# Antibody Fv substitutions at the surface of a Turicibacter DUF2642 protein

The binder covered a surface made of a helix, the loop following it, several strands and the C-terminal tail. The target was a DUF2642 domain-containing protein from Turicibacter, possibly a single domain of it, and the binder was an antibody Fv.

Target sequence: MTSLGEVQLEGYYDLFVYETLFSVIGATLKIQMSTGSIEGKLIGAKPDHVILESNGNTFFIRIKEIVWIMPVK

Starting Fv: VH: QVQLVQSGAEVKETGESLNISCKVSGNSFTNYYVSWVRQMPGNGLEWMGRISQLFSVENYRPSFQGHVTISADKSTSTAYLQWRSLKASDTAMYYCARDGYVLSPSGYLLETIDIWGQGTMVTVSS VL: EIVMTQSPLTLPVTPGAPASISCRSSQSLVNFDGTSLLDWYLQKPGQSPQLLIYLASNRASGVPDRFSGSGSGTDFTLKISRVEAEDVGVYYCMQSRDGYDFGQGTRLEIK

Predicted starting complex, target first:
């Protein structure tokens, strides 16, 4: 079980993921979660989630649920 | 303070290759897209495409796909616009620009073009 | 590709008078949060374009309050409450919903 300091560090790492997204807003990404993957255009971001547009639908994806992100051609 | 400084004016002949540059000084070369925008003489602005160095993502307006190459060199913080074979119709002013972000009223990061280079005039004689 | 149509294409204005520039998009520019993804740029003679208004109605840093943007969806307006000599140049709207597309520009001139 993590200490209070380790909980703070986990939040810090999620902020780094958020900052990385600045360079791919508007790009098409494949996003992997534990339950499956989705491909869509990154159309918005906040520190705790991203907004992806896929096949005319809008998806609200929590950053902490993301395993990896891959830009696609 | 972020500045985009472009290479100097070029006078070329049809069929020649050309590589023009855009050096980004200040912060954030790898954290933002760099866009290229064409302005033909007496005409308006036309977005050509952009590059994100961090994710190796290049986006082109379809009409420019295959006609120009957009690239970047992270070690020099420089983006490039390249032609393999210039045409007379390539005569134009070319701007590089940073795609920055703005916050929507609800706090989402959204993209916009916020900082522009000084432009590079390219003249191609036939 | 979203077609952006500006009117008028040339706008002669008496100094001190108001000015109004229209921009219409071929598709809705409304984003998931209700924000319209429409920006305005000014290109002064001999200069690079500069951002004036972002997200339809927000003034960029350093832009005088005589400039205002309004509209949503497909119809947008840029207004200058009192035109000054320094406002001469070409005004462009730009959509950012899907790539970037500029309008053809409106040349504002003092008559």
């Amino acid at each position: 079980m993590t200490s209070l300091g380790e909980v703070q560090l986990e939040g810090y790492y999620d902020l780094f993921v958020y900052e990385t997204l600045f360079s791919v807003i508007g790009a098409t990404l494949k996003i992997q979660m534990s339950t499956g993957s989705i491909e869509g255009k990154l159309i918005g971001a906040k520190p705790d989630h991203v907004i992806l547009e896929s096949n005319g639908n809008t998806f609200f994806i929590r950053i902490k649920e993301i395993v990896w992100i891959m830009p696609v051609k | 303070q972020v500045q985009l400084v472009q290479s100097g004016a070029e006078v070329k002949e049809t069929g020649e290759s050309l590589n023009i540059s855009c050096k980004v000084s200040g912060n954030s070369f790898t954290n933002y897209y760099v866009s290229w925008v064409r302005q033909m003489p007496g005409n308006g602005l036309e977005w050509m495409g952009r590059i994100s160095q961090l994710f190796s993502v290049e986006n082109y307006r379809p009409s420019f796909q295959g006609h120009v190459t957009i690239s970047a060199d992270k070690s020099t913080s420089t983006a490039y616009l390249q032609w393999r074979s210039l045409k007379a119709s390539d005569t134009a002013m070319y701007y590089c620009a940073r795609d920055g972000y703005v916050l929507s009223p609800s706090g989402y990061l959204l993209e916009t073009i916020d900082i522009w280079g000084q432009g590079t005039m390219v003249t191609v004689s036939s | 590709e979203i077609v952006m149509t500006q009117s008028p294409l040339t706008l002669p204005v008496t100094p001190g008078a108001p000015a109004s520039i229209s921009c219409r998009s071929s598709q809705s520019l409304v984003n998931f949060d209700g924000t319209s993804l429409l920006d305005w740029y000014l290109q002064k003679p001999g200069q690079s374009p500069q951002l004036l208004i972002y997200l339809a109605s927000n003034r960029a840093s350093g832009v005088p309050d005589r400039f205002s943007g309004s509209g949503s969806g497909t119809d947008f307006t840029l207004k200058i409450s009192r035109v000054e000599a320094e406002d001469v140049g070409v005004y462009y709207c730009m959509q950012s919903r899907d790539g970037y597309d500029f309008g053809q520009g409106t040349r504002l001139e003092i008559k």

Nothing was measured in the laboratory: all structures were predicted, and each effect was judged by a computed score for the interface. Every design was made from, and compared with, the best one so far, called the parent. Numbering runs sequentially along each chain and follows no antibody scheme. Binder residues are marked heavy-chain or light-chain, and unmarked residues belong to the target.

## The heavy chain at the Ser23 loop

Heavy-chain S52V was inferior to the starting design by the score. In CDR-H2, the serine had rested against Ser23 and hydrogen-bonded to its backbone. Valine is branched and has no hydroxyl, so it probably suited this polar contact poorly, although the variant could not be placed reliably enough to confirm that.

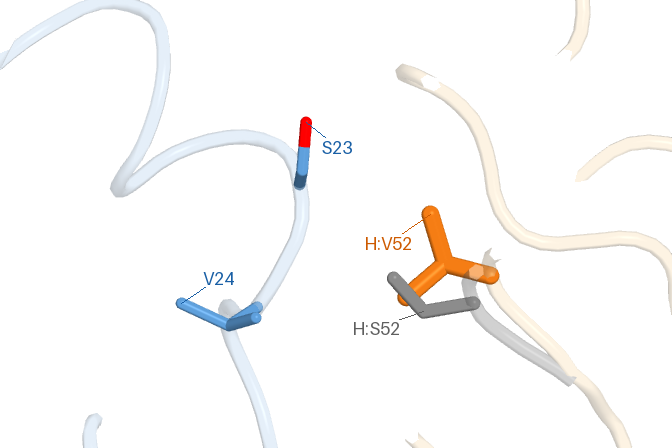
Heavy-chain S52V beside Ser23 and Val24, with the old side chain in gray, the new one in orange and target residues in blue. Dashes in these pictures mark polar contacts in a single prediction; a bond that most other predictions lack is treated as absent in the text.

Heavy-chain R50Y was predicted to bind more weakly. This CDR-H2 arginine had only grazed Ile25, Gly26 and Ala27, and the variant's binding position was uncertain. Such faint contacts did not explain the cost of exchanging a flexible, charged side chain for a ring.

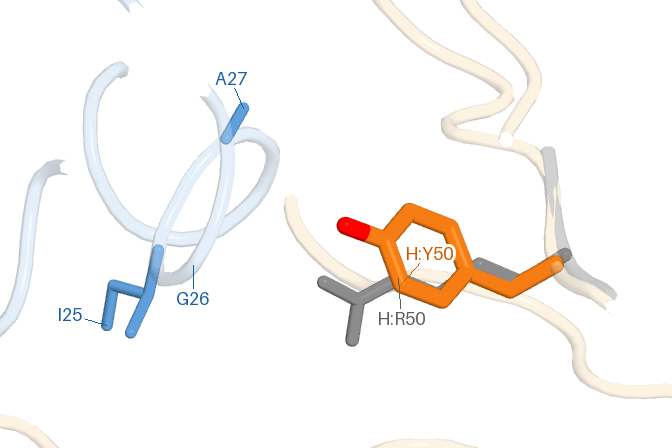
Heavy-chain R50Y, superimposed on the parent's pose, near Ile25, Gly26 and Ala27.

Heavy-chain N31H+Y33W+V57L was superior by the score and became the parent. In CDR-H1, heavy-chain Trp33 kept the tyrosine's hydrogen bond to the Ile25 backbone, while its packing shifted from Ser23 and Val24 to Val24 and Ala27. Heavy-chain His31 only brushed Ser23, where the asparagine had brushed Phe22 as well, and heavy-chain Leu57 in CDR-H2 lay against Pro71 as the valine had. Heavy-chain Ser52 lost its hydrogen bond to Ser23, and heavy-chain Leu109 its packing against Ile25. The larger indole's reach may have helped, but no substitution could be credited separately.

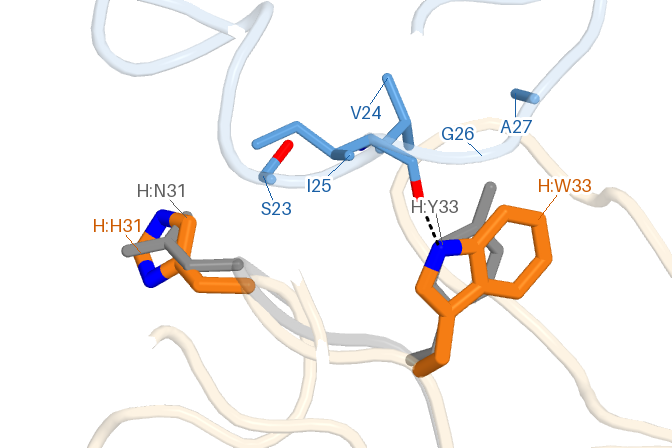
Heavy-chain Y33W and N31H beside the target segment from Ser23 to Ala27.

## The strand face and the helix

Heavy-chain S106Q+light-chain F32I was expected to be a much weaker binder, and no dependable complex emerged. The CDR-H3 serine had hydrogen-bonded to Lys46 through its own backbone, and the CDR-L1 phenylalanine had covered Ile43, Gly44 and Ile51. A flat ring can lie close over a glycine in a way that isoleucine cannot, but a disturbed CDR-H3 loop was also a possible cause.

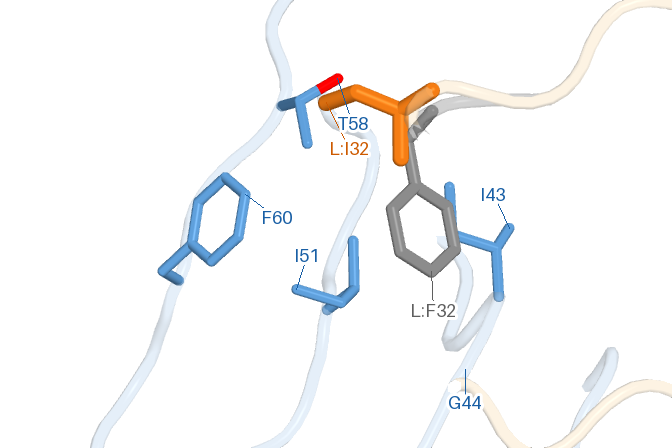
Light-chain F32I, superimposed on the parent's pose, with Ile43, Gly44 and Ile51.

Heavy-chain Y101H was predicted to bind more tightly and was carried forward. In the parent, this CDR-H3 tyrosine had packed against Phe22, Ser23 and Ile25 and hydrogen-bonded to the backbones of the first two. Histidine kept only the packing and hydrogen bond with Phe22. Meanwhile, heavy-chain His31 settled against Phe22, and heavy-chain Trp33 gained packing against Ser23 and a hydrogen bond to its backbone. The smaller polar ring may have given its neighbours room to fit more closely.

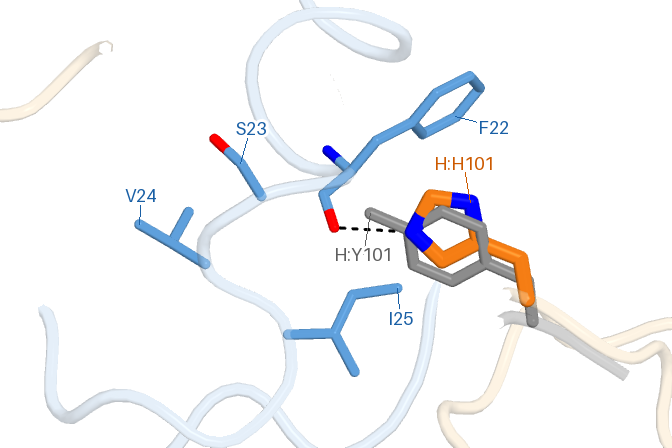
Heavy-chain Y101H with Phe22, Ser23, Val24 and Ile25.

Heavy-chain F55L was far inferior by the score. The CDR-H2 phenylalanine had spanned Thr20, Val24 and Pro71, whereas leucine no longer reached Thr20. Heavy-chain His31 lost its packing against Phe22 and heavy-chain Trp33 its contacts with Ser23, although heavy-chain Arg50 gained a hydrogen bond to the Gly26 backbone. Hydrophobicity alone seemed insufficient here, and the ring's breadth probably helped seat the surrounding loops.

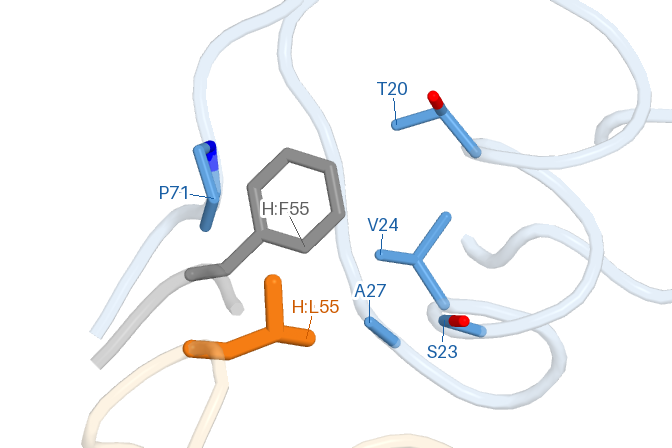
Heavy-chain F55L among Thr20, Val24 and Pro71.

## The heavy-chain loops around Ser23 and Ile25

Heavy-chain W33Y+S52T+L54A was expected to be a weaker binder. The restored tyrosine lacked the tryptophan's packing against Ala27 and its hydrogen bond to the Ser23 backbone. In the current parent, heavy-chain Ser52 bonded to both the backbone and side chain of Ser23, and threonine kept only the backbone bond. Alanine gave up the CDR-H2 leucine's packing against Thr20, and heavy-chain His31 lost its packing against Phe22. Any of these losses could have contributed.

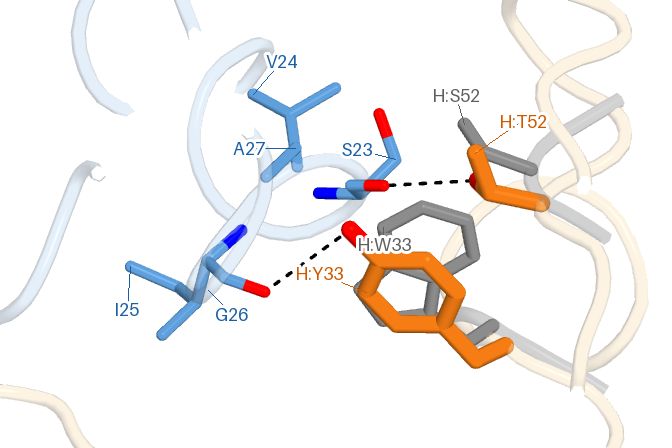
Heavy-chain W33Y and S52T beside Ser23, Val24, Ile25 and Ala27.

Heavy-chain Q53L+E111I was about equal by the score, so the parent was retained. Heavy-chain position 53 in CDR-H2 made no lasting target contact with either side chain, and in CDR-H3 the isoleucine lay against Ile25 as the glutamate had. Contacts with Ser23 were redistributed: heavy-chain Leu54 and Phe55 gained packing, while heavy-chain Trp33 lost its contacts there and heavy-chain Ser52 its side-chain bond. These shifts may have cancelled out.

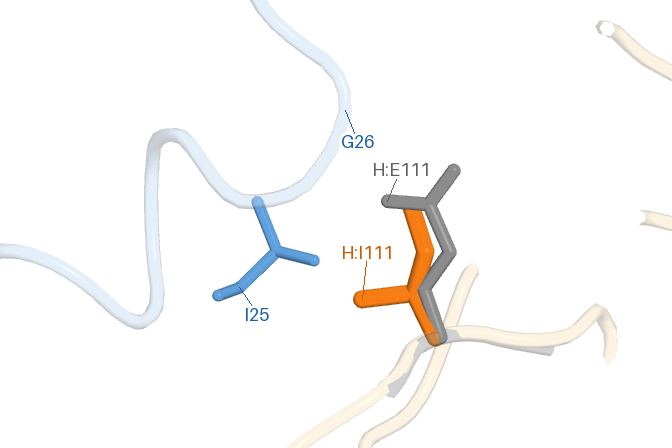
Heavy-chain E111I next to Ile25 and Gly26.

## CDR-H3 on the strands and the interface rim

Heavy-chain H31Y+Y108Q+E111Y was predicted to bind far more weakly, with no trustworthy binding position. In the parent, heavy-chain Tyr108 of CDR-H3 had packed against Ala45, Lys46, His49 and Ile51 and hydrogen-bonded to His49. Glutamine can form hydrogen bonds but offers no comparable flat surface. The new tyrosines might also have crowded Phe22 and Ile25, where the histidine and glutamate had rested, so the cause remained unresolved.

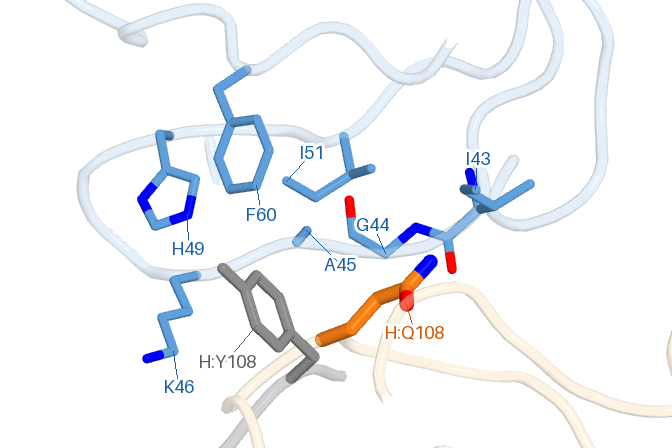
Heavy-chain Y108Q, superimposed on the parent's pose, with Ala45, Lys46, His49 and Ile51.

Heavy-chain E58I left predicted binding essentially unchanged and was not kept. Neither side chain at this CDR-H2 position touched the target consistently, which probably explained the tolerance. The neighbouring heavy-chain Leu57 lost its packing against Pro71 without evident cost.

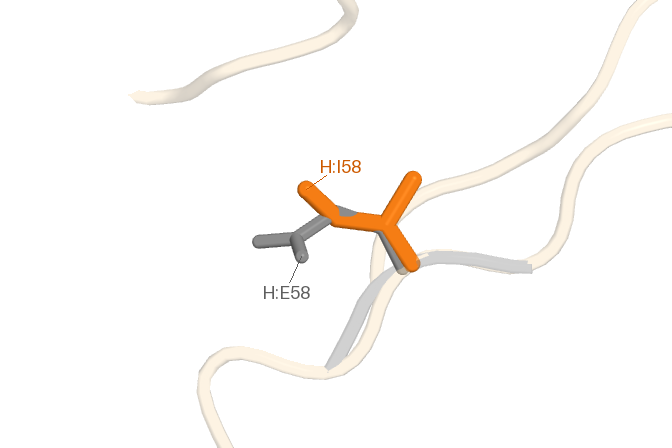
Heavy-chain E58I, with no target residue close enough to be drawn.

Heavy-chain Y32E+S106T+G107F was far inferior by the score, and its complex could not be modelled with confidence. The CDR-H1 tyrosine had lain at the edge of Ser23, while the glycine had skimmed Ala45 and Lys46 beside the serine's backbone bond to Lys46. Glycine permits backbone angles that other residues resist, so added bulk may have distorted CDR-H3. The new negative charge in CDR-H1 could not be ruled out as a cause.

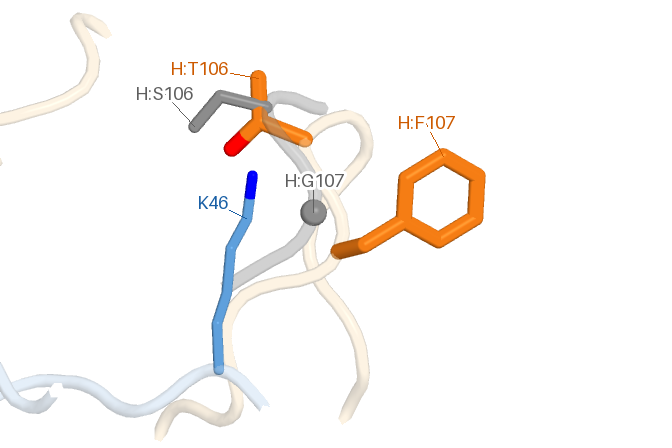
Heavy-chain S106T and G107F, shown with Lys46.

Heavy-chain S52Y+S56I+light-chain F32Y was expected to be a far weaker binder and also lacked a reliable pose. It put a large ring in place of the serine bonded to Ser23, enlarged a CDR-H2 serine that had grazed Lys73, and added a hydroxyl to the ring covering Ile43, Gly44 and Ile51. Crowding at Ser23 would fit the earlier valine result, but burying a hydroxyl on the nonpolar patch could have been costly too.

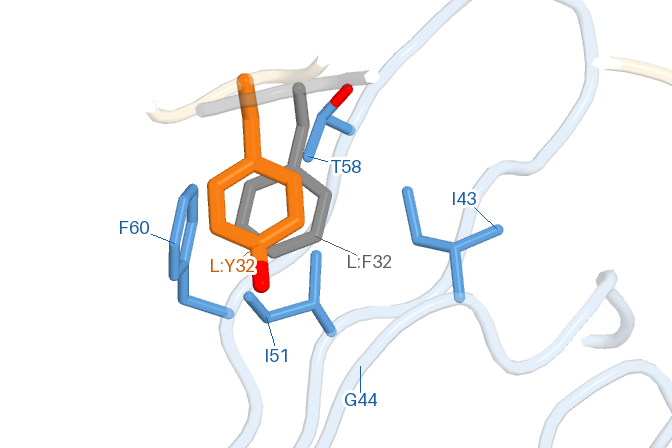
Light-chain F32Y with Ile43, Gly44 and Ile51.

## Aromatic contacts and the CDR-H1 edge

Heavy-chain W33Y+L57V+H101F was predicted to bind much more weakly. The tyrosine again lost Ala27 and the Ser23 backbone bond, though it gained a bond to the Val24 backbone. Valine touched Pro71 but not Lys73, which the leucine had reached in this parent. Phenylalanine still packed against Phe22 but had no polar group to maintain the histidine's hydrogen bond. Heavy-chain Ser52 lost some contact with Ser23, and heavy-chain Leu54 shifted from Thr20 to Ser23. The decline may have reflected several of these changes together.

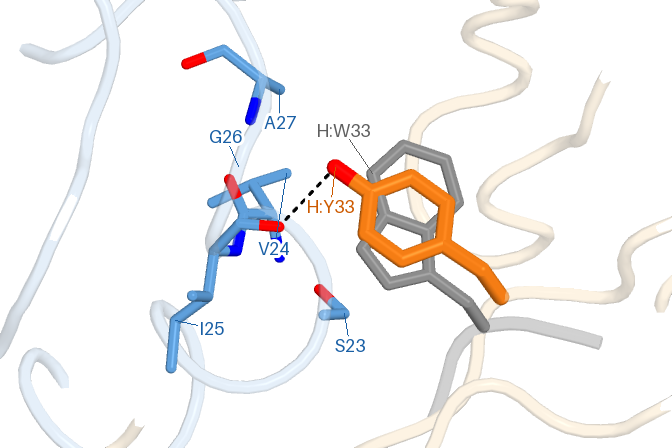
Heavy-chain W33Y beside Ser23, Val24, Ile25 and Ala27.

Heavy-chain Y108H was inferior by the score. Histidine retained the tyrosine's packing against Ala45, Lys46, His49 and Ile51, along with the hydrogen bond to His49. However, light-chain Phe32 lost its packing against Gly44, and heavy-chain His31 its packing against Phe22. The smaller, more polar ring probably filled the site less well despite having the same partners.

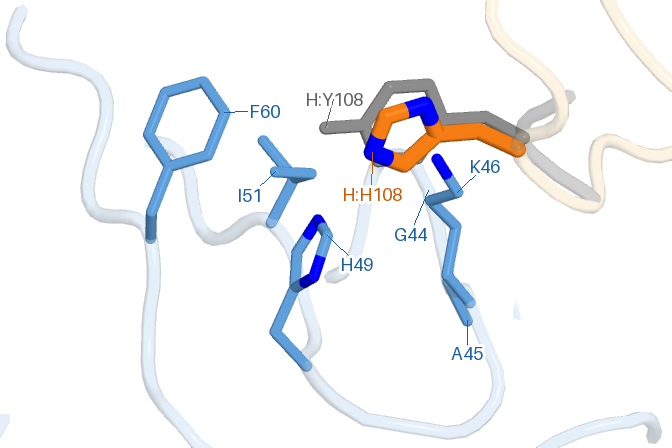
Heavy-chain Y108H with Ala45, Lys46, His49 and Ile51.

Heavy-chain T30N+E111I was expected to be a stronger binder and became the parent. The CDR-H1 threonine had made only glancing contact with Ser23, whereas the asparagine hydrogen-bonded to it through its own backbone. The isoleucine replaced a charged side chain against nonpolar Ile25. Because heavy-chain E111I had brought no net gain alongside heavy-chain Q53L, the new hydrogen bond was a plausible contributor, but neither substitution was tested alone.

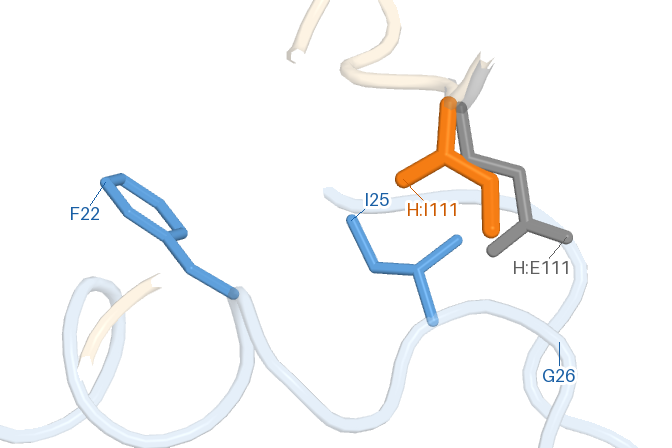
Heavy-chain E111I with Phe22, Ile25 and Gly26.

Heavy-chain Y32W was predicted to bind more weakly and was discarded. Both rings only skirted Ser23, so the contacts offered no explanation.

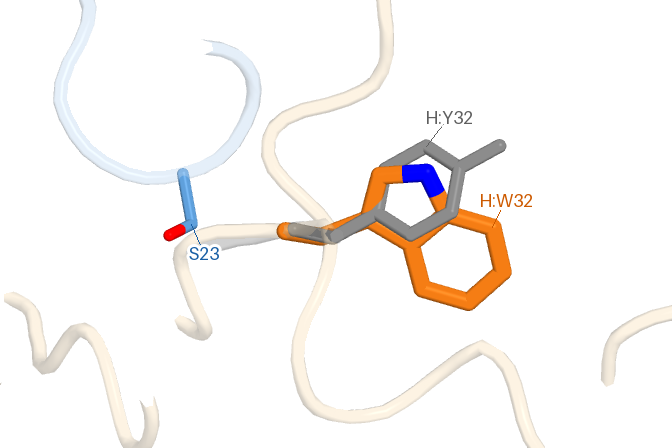
Heavy-chain Y32W near Ser23.

## The resulting interface

The best design carried heavy-chain T30N+N31H+Y33W+V57L+Y101H+E111I, with the light chain unchanged. It was far superior to the start by the score, although its predicted interface was only moderately confident.

Final Fv: VH: QVQLVQSGAEVKETGESLNISCKVSGNSFNHYWVSWVRQMPGNGLEWMGRISQLFSLENYRPSFQGHVTISADKSTSTAYLQWRSLKASDTAMYYCARDGHVLSPSGYLLITIDIWGQGTMVTVSS VL: EIVMTQSPLTLPVTPGAPASISCRSSQSLVNFDGTSLLDWYLQKPGQSPQLLIYLASNRASGVPDRFSGSGSGTDFTLKISRVEAEDVGVYYCMQSRDGYDFGQGTRLEIK

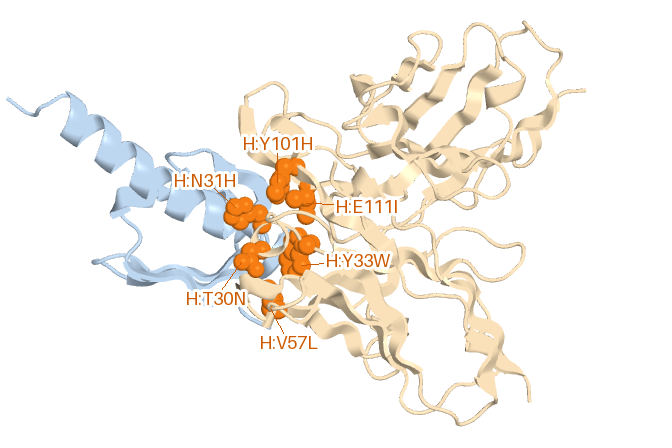
The final complex, with the target in pale blue, the binder in pale orange and side chains that differ from the start as orange spheres.

Along the target's helix and loop, the predictions favored broad rings combined with compact hydrogen-bonding groups. Heavy-chain Phe55 bridged Thr20, Val24 and Pro71, heavy-chain Ser52 supplied a small hydroxyl at Ser23, and heavy-chain His101 offered a small polar ring at Phe22. Heavy-chain Asn30, His31, Trp33, Leu57 and Ile111 completed this side, although they were supported only in combinations.

On the strands, the predictions favored tyrosine at heavy-chain position 108 and designs that retained light-chain Phe32 and the small heavy-chain Ser106 and Gly107. Heavy-chain Leu109 packed against Tyr18, Phe22 and Ile25 and shared a backbone hydrogen bond with Ala45. Light-chain Arg97 and Asp98 formed salt bridges with Glu53 and Lys41, respectively, though these last three binder positions were never varied.

The predictions argued against smaller side chains at heavy-chain positions 55 and 108, bulkier ones at heavy-chain position 52, and replacement of heavy-chain Arg50 or Tyr32 despite their faint contacts. Adding hydrophobic side chains where they did not reach the target brought no predicted benefit.